# Designing a minibinder against a Streptomyces anti-sigma factor antagonist

The binder covers a largely helical surface of its target, an anti-sigma factor antagonist from Streptomyces. Leucines and a phenylalanine form a hydrophobic patch there, bordered by polar and charged side chains.

Target sequence: MNTRCPELREGCRVVCPVGEIDLATAPAFREQLRGNDAALPAFVIADLRQVNFIDSSGLQELMKAQTRCEAVGGWVRVVYEHEAVDLLFRLTGYAEQFPRYASVEDARGDRAPEAADG

Starting binder, 63 residues: MESFNEFLSENFTDDEIRLVAFLIRHFRTMSYDELQELSSEEFPDISESTFDRIVKRIEEYLA

The predicted pose of the binder on its target:
């Protein structure tokens, strides 16, 4: 247990990208995940419900953010609903790394990820 | 079916993940032949056998 980065219900950074996350938009997504402050957030929620396409560039940014957050006892959690995003995560194995959350409230609440709600 | 561990994230190259995303995006609107032709042009280093395995898994998951 990492005691240096306590979990804070209101200390989560929530980012809500829209549209496609690909090579052209990945830098903007990275900046969203990191923020502009000198102190990087330990707890990040990526709300991808408005995202209809994500590729290796976007997945790489999520992995980078997770590595950073886990190094200080935090986490990255992902909210996704779109079938294309869900299928990509399941087919590539990233669903094990980023279990699906149905809402930001669920991701912030520390409950175990639910099975996909239809 | 035998192990699918080679499709886990640690086994996928960046180009393979891009191919998966491309196929998911167009699977319902393009024929297999159209997907194969465009994939071979855009992802020339990915083998036809890898393409076929990805398509089969997409079919399995969307069924």
């Amino acid at each position: 247990m990492n005691t240096r980065c306590p979990e804070l219900r209101e200390g989560c950074r929530v980012v809500c990208p829209v549209g496609e996350i690909d090579l052209a938009t990945a830098p903007a997504f990275r900046e969203q995940l990191r923020g502009n402050d000198a102190a990087l957030p330990a707890f990040v929620i990526a709300d991808l419900r408005q995202v209809n396409f994500i590729d290796s560039s976007g997945l790489q940014e999520l992995m980078k953010a997770q590595t950073r957050c886990e190094a200080v006892g935090g986490w990255v959690r992902v909210v996704y609903e779109h079938e294309a995003v869900d299928l990509l995560f399941r087919l590539t194995g990233y669903a094990e790394q980023f279990p699906r959350y149905a809402s930001v409230e669920d991701a912030r609440g520390d409950r175990a990820p639910e099975a996909a709600d239809g | 079916m035998e192990s699918f561990n080679e499709f886990l994230s640690e086994n996928f190259t960046d180009d393979e993940i891009r191919l998966v995303a491309f196929l998911i995006r167009h699977f319902r609107t393009m024929s297999y032949d159209e997907l194969q032709e465009l994939s071979s042009e855009e992802f020339p280093d990915i083998s036809e056998s890898t393409f076929d395995r990805i398509v089969k898994r997409i079919e399995e998951y969307l069924a």

Every structure and outcome here reflects how a prediction model sees the interface, and none comes from a laboratory measurement. Each candidate carries replacements in the binder and is compared with the baseline, the best design up to that point.

## Leucine in place of Ser3, glutamate in place of Tyr61

Q: Ser3, in helix 1, has no stable contact, while Tyr61, in helix 4, lies against target Leu87, Arg90 and Leu91. Would these replacements change predicted binding?

A: Yes, it strengthens, and this becomes the baseline. Glu61 keeps the Leu87 contact and forms a salt bridge with Arg90, while Leu3 stays unengaged. The charge pairing plausibly helps, though neither replacement is tested alone.

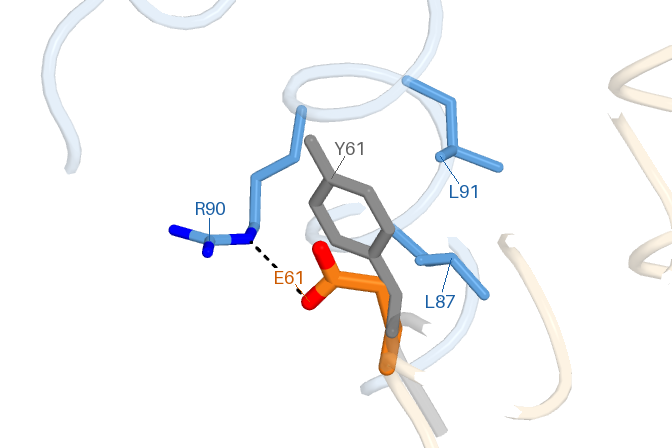
Glutamate in place of Tyr61 near target Leu87, Arg90 and Leu91, with the old side chain gray, the new one orange and target residues blue. Dashes in these pictures mark polar contacts in a single prediction; only those that persist from model to model count as bonds in the text.

## Phenylalanine in place of Leu8, methionine in place of Phe12

Q: Of these loop residues, Leu8 has no lasting contact and Phe12 rests on target Leu91 and Thr92. If built, would this candidate be expected to beat the baseline?

A: Most likely, yes, and both replacements carry forward. Phe8 grazes Leu91 and Met12 retains only Thr92, so the contacts offer no clear explanation.

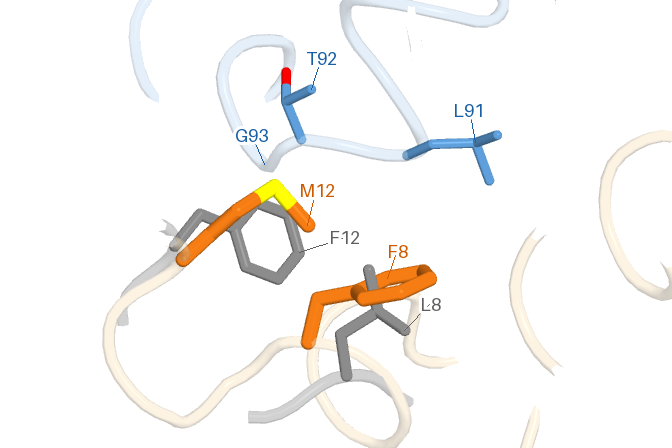
Phenylalanine in place of Leu8 and methionine in place of Phe12, near target Leu91, Thr92 and Gly93.

## Glutamine in place of Phe4, leucine in place of Phe8

Q: Phe4, in helix 1, leans on target Leu91, which loop residue Phe8 only brushes. Is this a predicted gain, a loss or neutral?

A: Neutral, so the baseline stands. Gln4 loses the contact and Leu8 still brushes Leu91, suggesting that neither aromatic ring is essential.

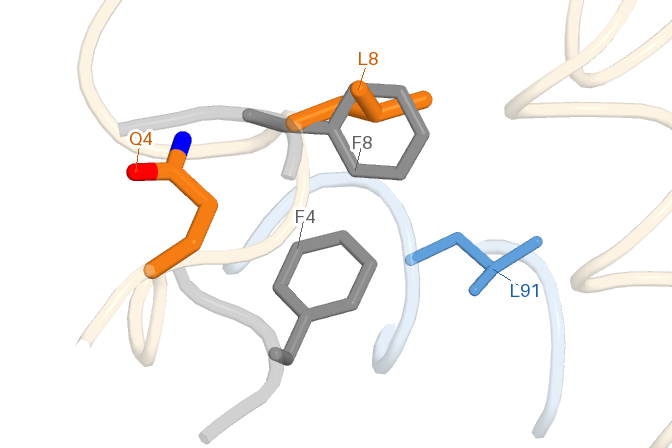
Glutamine in place of Phe4 and leucine in place of Phe8 near target Leu91, with the old binder overlaid on the new pose.

## Isoleucine in place of Asp14, glycine in place of Ala21, lysine in place of Arg25

Q: Along helix 2, Asp14 hydrogen-bonds to target Gln60, Ala21 meets target Phe53 and Asp55, and Arg25 touches Phe53 while pairing with target Glu20. Would modelled binding differ?

A: Yes, it weakens, and the candidate is dropped. Lys25 preserves arginine's contacts, but Ile14 only skims target Ser56, and Gly21 scarcely reaches target Phe53 and Leu88. The binder shifts, bringing its Phe4 and Phe7 onto target Gln60 and Met63, respectively. The lost hydrogen bond, the missing methyl group and glycine's flexibility may all contribute.

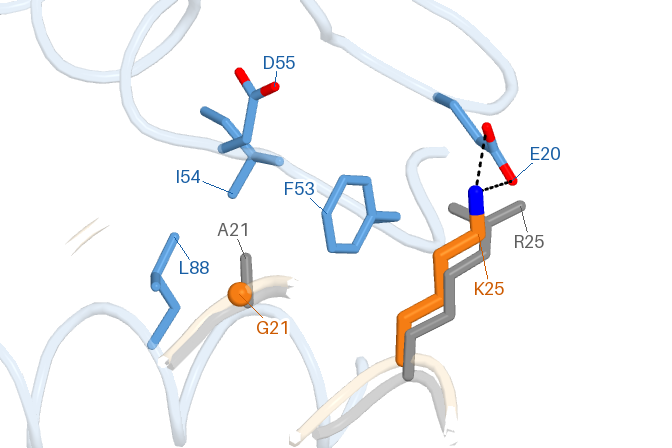
Glycine in place of Ala21 and lysine in place of Arg25, near target Glu20, Phe53 and Asp55.

## Glutamate in place of Ile17, leucine in place of Ile24, proline in place of Glu61

Q: In helix 2, Ile17 contacts target Ser56 and Thr92, and Ile24 contacts target Ala84, Leu87 and Leu88. Glu61, in helix 4, touches Leu87 and pairs with target Arg90. Would this candidate outdo the baseline?

A: Probably not; it is predicted to fall far short and is discarded. No reliable binding arrangement emerges. A charge near the hydrophobic patch and a proline within a helix are both plausible causes.

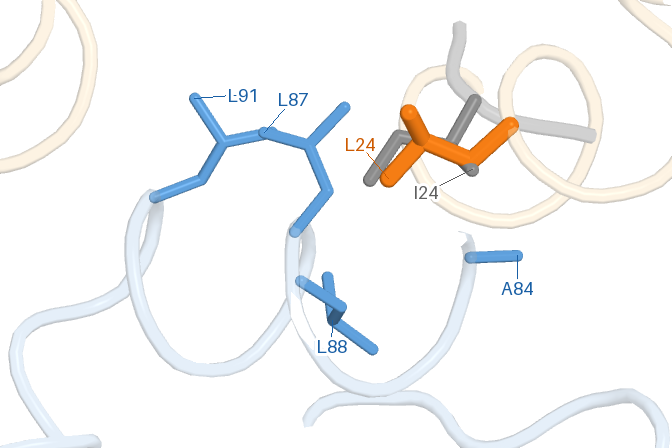
Leucine in place of Ile24, near target Ala84, Leu87, Leu88 and Leu91.

## Lysine in place of both Ile24 and Arg25

Q: In helix 2, Ile24 nestles against target Ala84, Leu87 and Leu88, and Arg25 engages target Glu20 and Phe53. Is the prediction gain, loss or neutral?

A: A large loss, so the baseline stays. The binder cannot be placed with confidence. Since lysine can reproduce the contacts of Arg25, the likelier cause is the charge at position 24, facing nonpolar side chains.

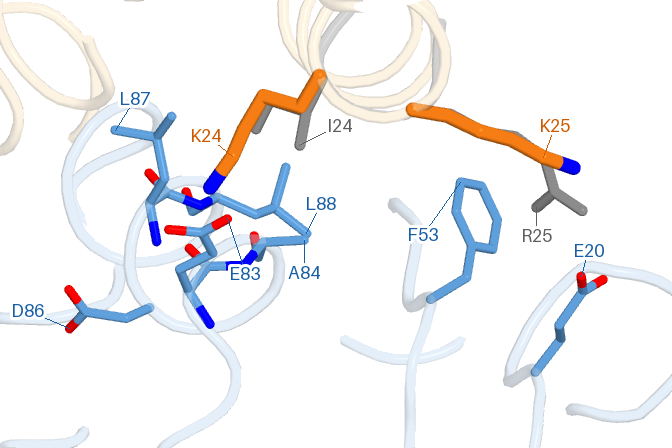
Lysine in place of Ile24 and Arg25, overlaid on the earlier pose near target Glu20, Phe53, Leu87 and Leu88.

## Serine in place of Glu2, glutamine in place of Arg18

Q: Loop residue Glu2 has no regular partner, and Arg18, in helix 2, just reaches target Asp55, Ser56 and Ser57. Would the candidate bind any differently?

A: Yes, more strongly by prediction, and it becomes the baseline. Gln18 settles against Asp55 and Ser56, hydrogen-bonding to the former and to the backbone of the latter. Ser2 remains free. The shorter, neutral amide seems to suit this polar edge, although its effect is not isolated.

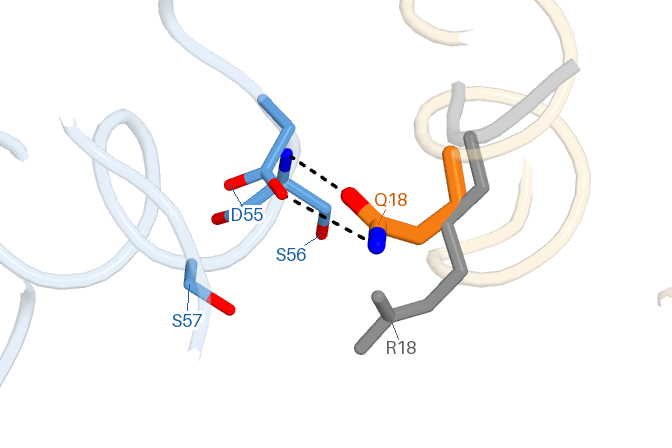
Glutamine in place of Arg18, near target Asp55, Ser56 and Ser57.

## Serine in place of Asn5, lysine in place of Arg25, tyrosine in place of Arg28

Q: Asn5, in helix 1, touches target Gly93. Arg25, in helix 2, engages target Glu20 and Phe53, and loop residue Arg28 pairs with target Glu83. If made, would this candidate surpass the baseline?

A: Probably not; they are predicted to be even, and nothing carries forward. Lys25 keeps both contacts, while Ser5 and Tyr28 disengage. The Glu83 salt bridge therefore appears dispensable here.

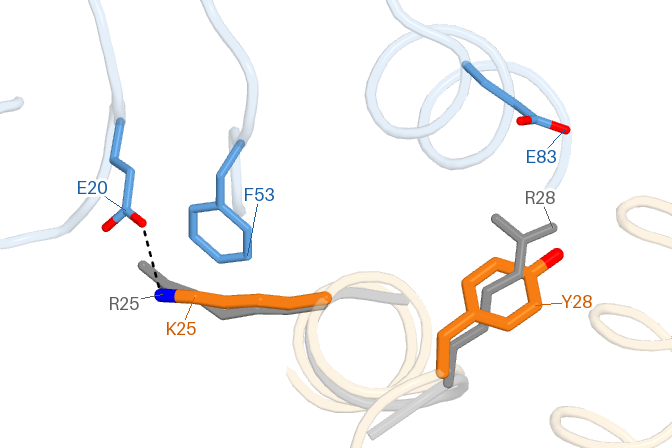
Lysine in place of Arg25 and tyrosine in place of Arg28, near target Glu20, Phe53 and Glu83.

## Leucine in place of Phe8, methionine in place of Ile17, leucine in place of Arg28

Q: In the loops, Phe8 grazes target Leu91 and Thr92, and Arg28 pairs with target Glu83. Ile17, in helix 2, sits on target Ser56 and Thr92. Is the computed result gain, loss or neutral?

A: A large loss, leaving the baseline unchanged. Neither new leucine holds a contact, and Met17 trades Ser56 for target Tyr94 while keeping Thr92. Earlier neutral candidates give up Phe8 or Arg28, so suspicion falls on methionine, without proof.

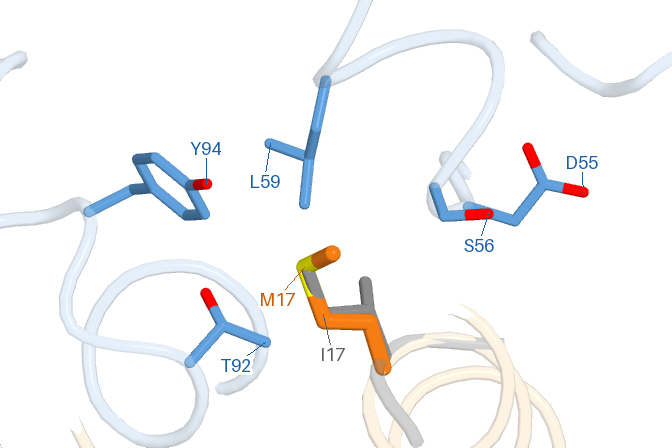
Methionine in place of Ile17, near target Ser56, Leu59, Thr92 and Tyr94.

## Serine in place of Met1, glycine in place of Asn5, proline in place of Met12

Q: Terminal Met1 is unengaged, Asn5 in helix 1 meets target Gly93, and loop residue Met12 meets target Thr92. Would predicted binding change?

A: Yes, it strengthens, and all three replacements are kept. Pro12 still meets Thr92, while Ser1 and Gly5 have no persistent partners. The contacts do not explain the gain, though proline might stiffen the loop.

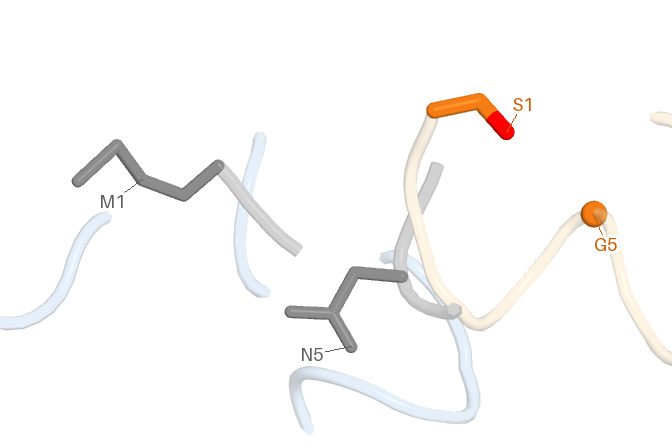
Serine in place of Met1 and glycine in place of Asn5, with the old binder overlaid on the new pose and no target residue near enough to draw.

## Histidine in place of Ile17

Q: Ile17, in helix 2, now fits among target Ser56, Leu59, Thr92 and Tyr94. Would this candidate, if built, beat the baseline?

A: Probably not; predicted binding is far weaker, and isoleucine stays. His17 retains only Tyr94. Binder Pro12 leaves Thr92 and Gln18 loses its bond to the Ser56 backbone, although binder Phe4 gains a backbone hydrogen bond with target Leu91. A flat, polar ring apparently cannot fill the space as branched, nonpolar isoleucine does.

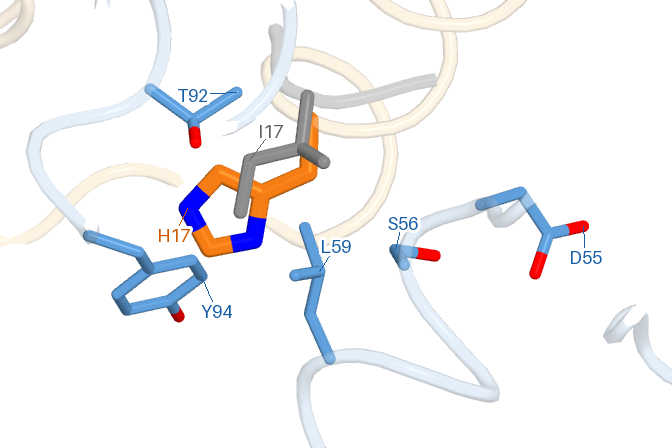
Histidine in place of Ile17, near target Ser56, Leu59, Thr92 and Tyr94.

## Glutamine in place of Leu3, glutamate in place of Ile17

Q: Leu3, in helix 1, now lies on target Arg90 and Leu91, and Ile17, in helix 2, on target Ser56, Leu59, Thr92 and Tyr94. Is this a predicted gain, a loss or neutral?

A: A loss, and neither replacement is kept. Gln3 disengages, and Glu17 gives up Thr92 but hydrogen-bonds to Tyr94. Ser56 gains a hydrogen bond from binder Gln18 and loses one with Asp14. The new polar contacts probably cannot repay the lost hydrophobic packing.

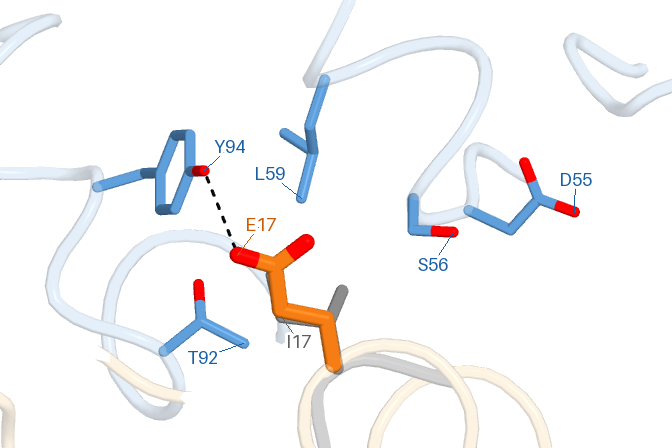
Glutamate in place of Ile17, near target Ser56, Leu59, Thr92 and Tyr94.

## Serine in place of Phe4

Q: Phe4, in helix 1, now covers target Thr92 and Gly93. Would serine alter modelled binding?

A: Yes, it strengthens, giving a new baseline. Ser4 touches only Thr92, so no added contact accounts for the result. A smaller side chain may let the helix settle more comfortably.

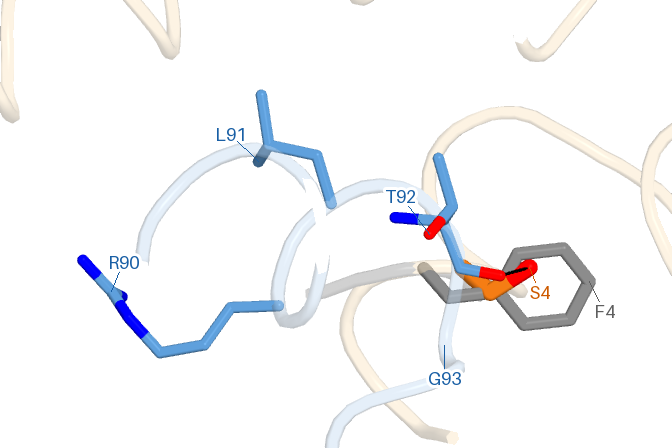
Serine in place of Phe4, near target Arg90, Leu91, Thr92 and Gly93.

## Methionine in place of Ile24, histidine in place of Leu62

Q: Ile24, in helix 2, contacts target Ala84, Leu87 and Leu88, and Leu62, in helix 4, contacts target Glu83 and Leu87. Would this candidate be expected to outperform the baseline?

A: Probably not; it falls far short and is set aside. Met24 keeps the same partners, but His62 makes only glancing contact. Binder Ile58 loses Leu87, while Ser4 gains a backbone hydrogen bond with target Arg90. Poorer coverage of Leu87 may be responsible, and either replacement could contribute.

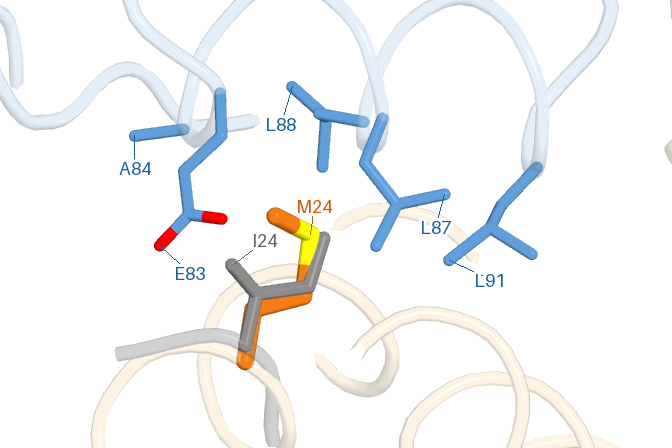
Methionine in place of Ile24, near target Ala84, Leu87 and Leu88.

## Glutamate in place of Leu38

Q: Leu38, in helix 3, makes no sustained target contact. Is the prediction gain, loss or neutral?

A: Neutral, so leucine remains. Glu38 is equally unengaged, and the position probably lies too far from the interface to matter.

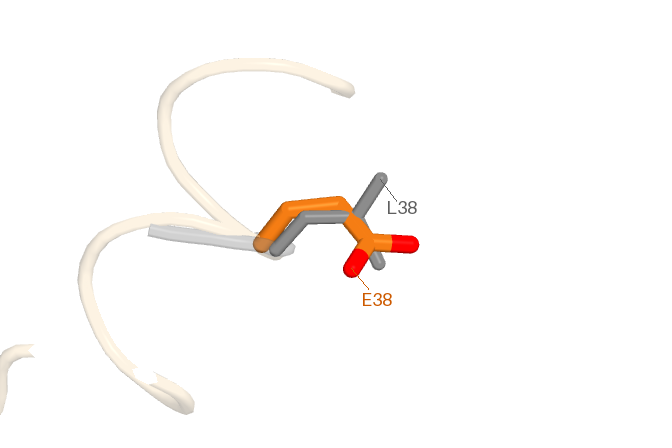
Glutamate in place of Leu38, with no target residue near enough to draw.

## Serine in place of Phe7, histidine in place of Asp14, leucine in place of Ile17

Q: Phe7, in helix 1, rests on target Leu91. In helix 2, Asp14 hydrogen-bonds to target Ser56 and Gln60, and Ile17 contacts target Ser56, Thr92 and Tyr94. Would predicted binding differ?

A: Yes, it weakens, and the baseline holds. Ser7 merely skims target residues 90 to 93, His14 bonds only to Ser56, and Leu17 keeps isoleucine's partners. Binder Phe8 and Arg57 gain contacts with Leu91, and Gln18 gains a bond to Ser56. These may not offset losing the aromatic packing and the Gln60 bond, though leucine's shape could also matter.

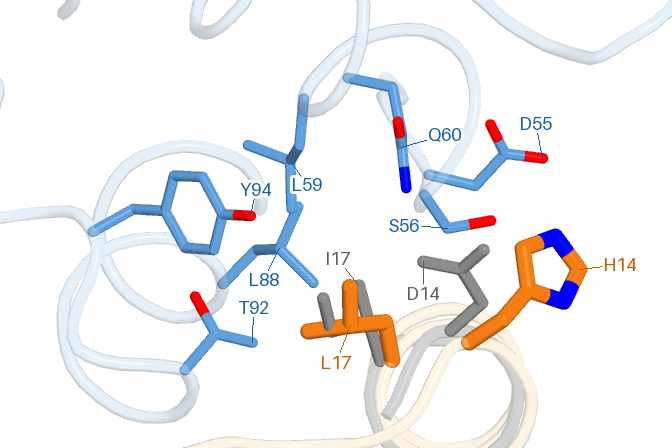
Histidine in place of Asp14 and leucine in place of Ile17, near target Ser56, Gln60, Thr92 and Tyr94.

## Glycine in place of Glu10, methionine in place of Val20, leucine in place of Ile58

Q: Loop residue Glu10 is free. Val20, in helix 2, meets target Leu88, Leu91 and Thr92, and Ile58, in helix 4, meets target Leu87 and Leu91. If built, would this candidate be expected to beat the baseline?

A: Most likely, yes, and it is adopted. Met20 keeps valine's partners, Leu58 touches its own more lightly, Gly10 stays free, and binder Arg57 comes onto Leu91. The longer methionine may fill the patch better, but its share cannot be separated.

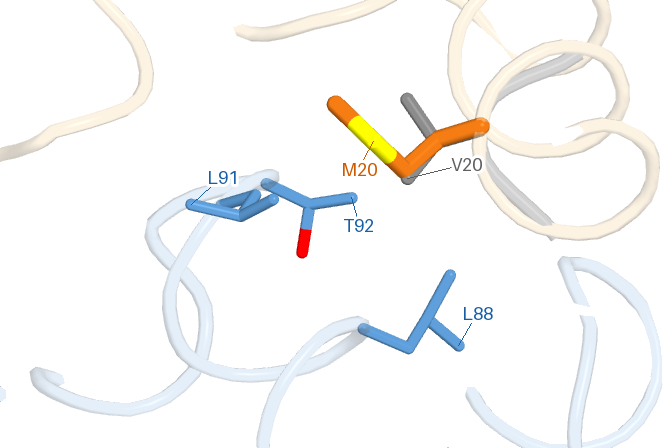
Methionine in place of Val20, near target Leu88, Leu91 and Thr92.

## What the target wants from a binder

That last candidate is the best overall, with a confidently modelled interface and far stronger predicted binding than the starting design.

Final sequence: SSLSGEFFSGNPTDDEIQLMAFLIRHFRTMSYDELQELSSEEFPDISESTFDRIVKRLEEELA

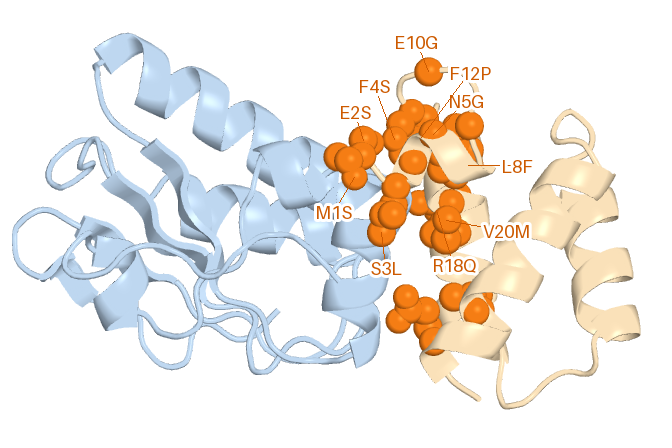
The whole final complex, with the target pale blue, the binder pale orange and side chains that differ from the start as orange spheres.

The predictions favor a nonpolar face on binder helix 2. Ile17 fits among target Ser56, Leu59, Thr92 and Tyr94, Met20 covers target Leu88 and Leu91, small Ala21 sits against target Phe53, and Ile24 meets target Ala84, Leu87 and Leu88. Every candidate that replaces either isoleucine fares worse, although only histidine at 17 is tested alone. Binder Leu3, Phe7 and Leu62 extend the hydrophobic cover.

Around the rim, they favor matched polar groups: Asp14 for target Ser56 and Gln60, Gln18 for target Asp55 and Ser56, arginine or lysine at 25 for target Glu20, and Glu61 for target Arg90. Serine is preferred to phenylalanine at binder position 4, while positions 28 and 38 appear more tolerant.

The predictions argue against charged or polar side chains at binder positions 17 and 24, and suggest caution even with other hydrophobic shapes there. Glycine at 21, proline at 61 and histidine at 62 also look best avoided, though each appears only alongside other replacements.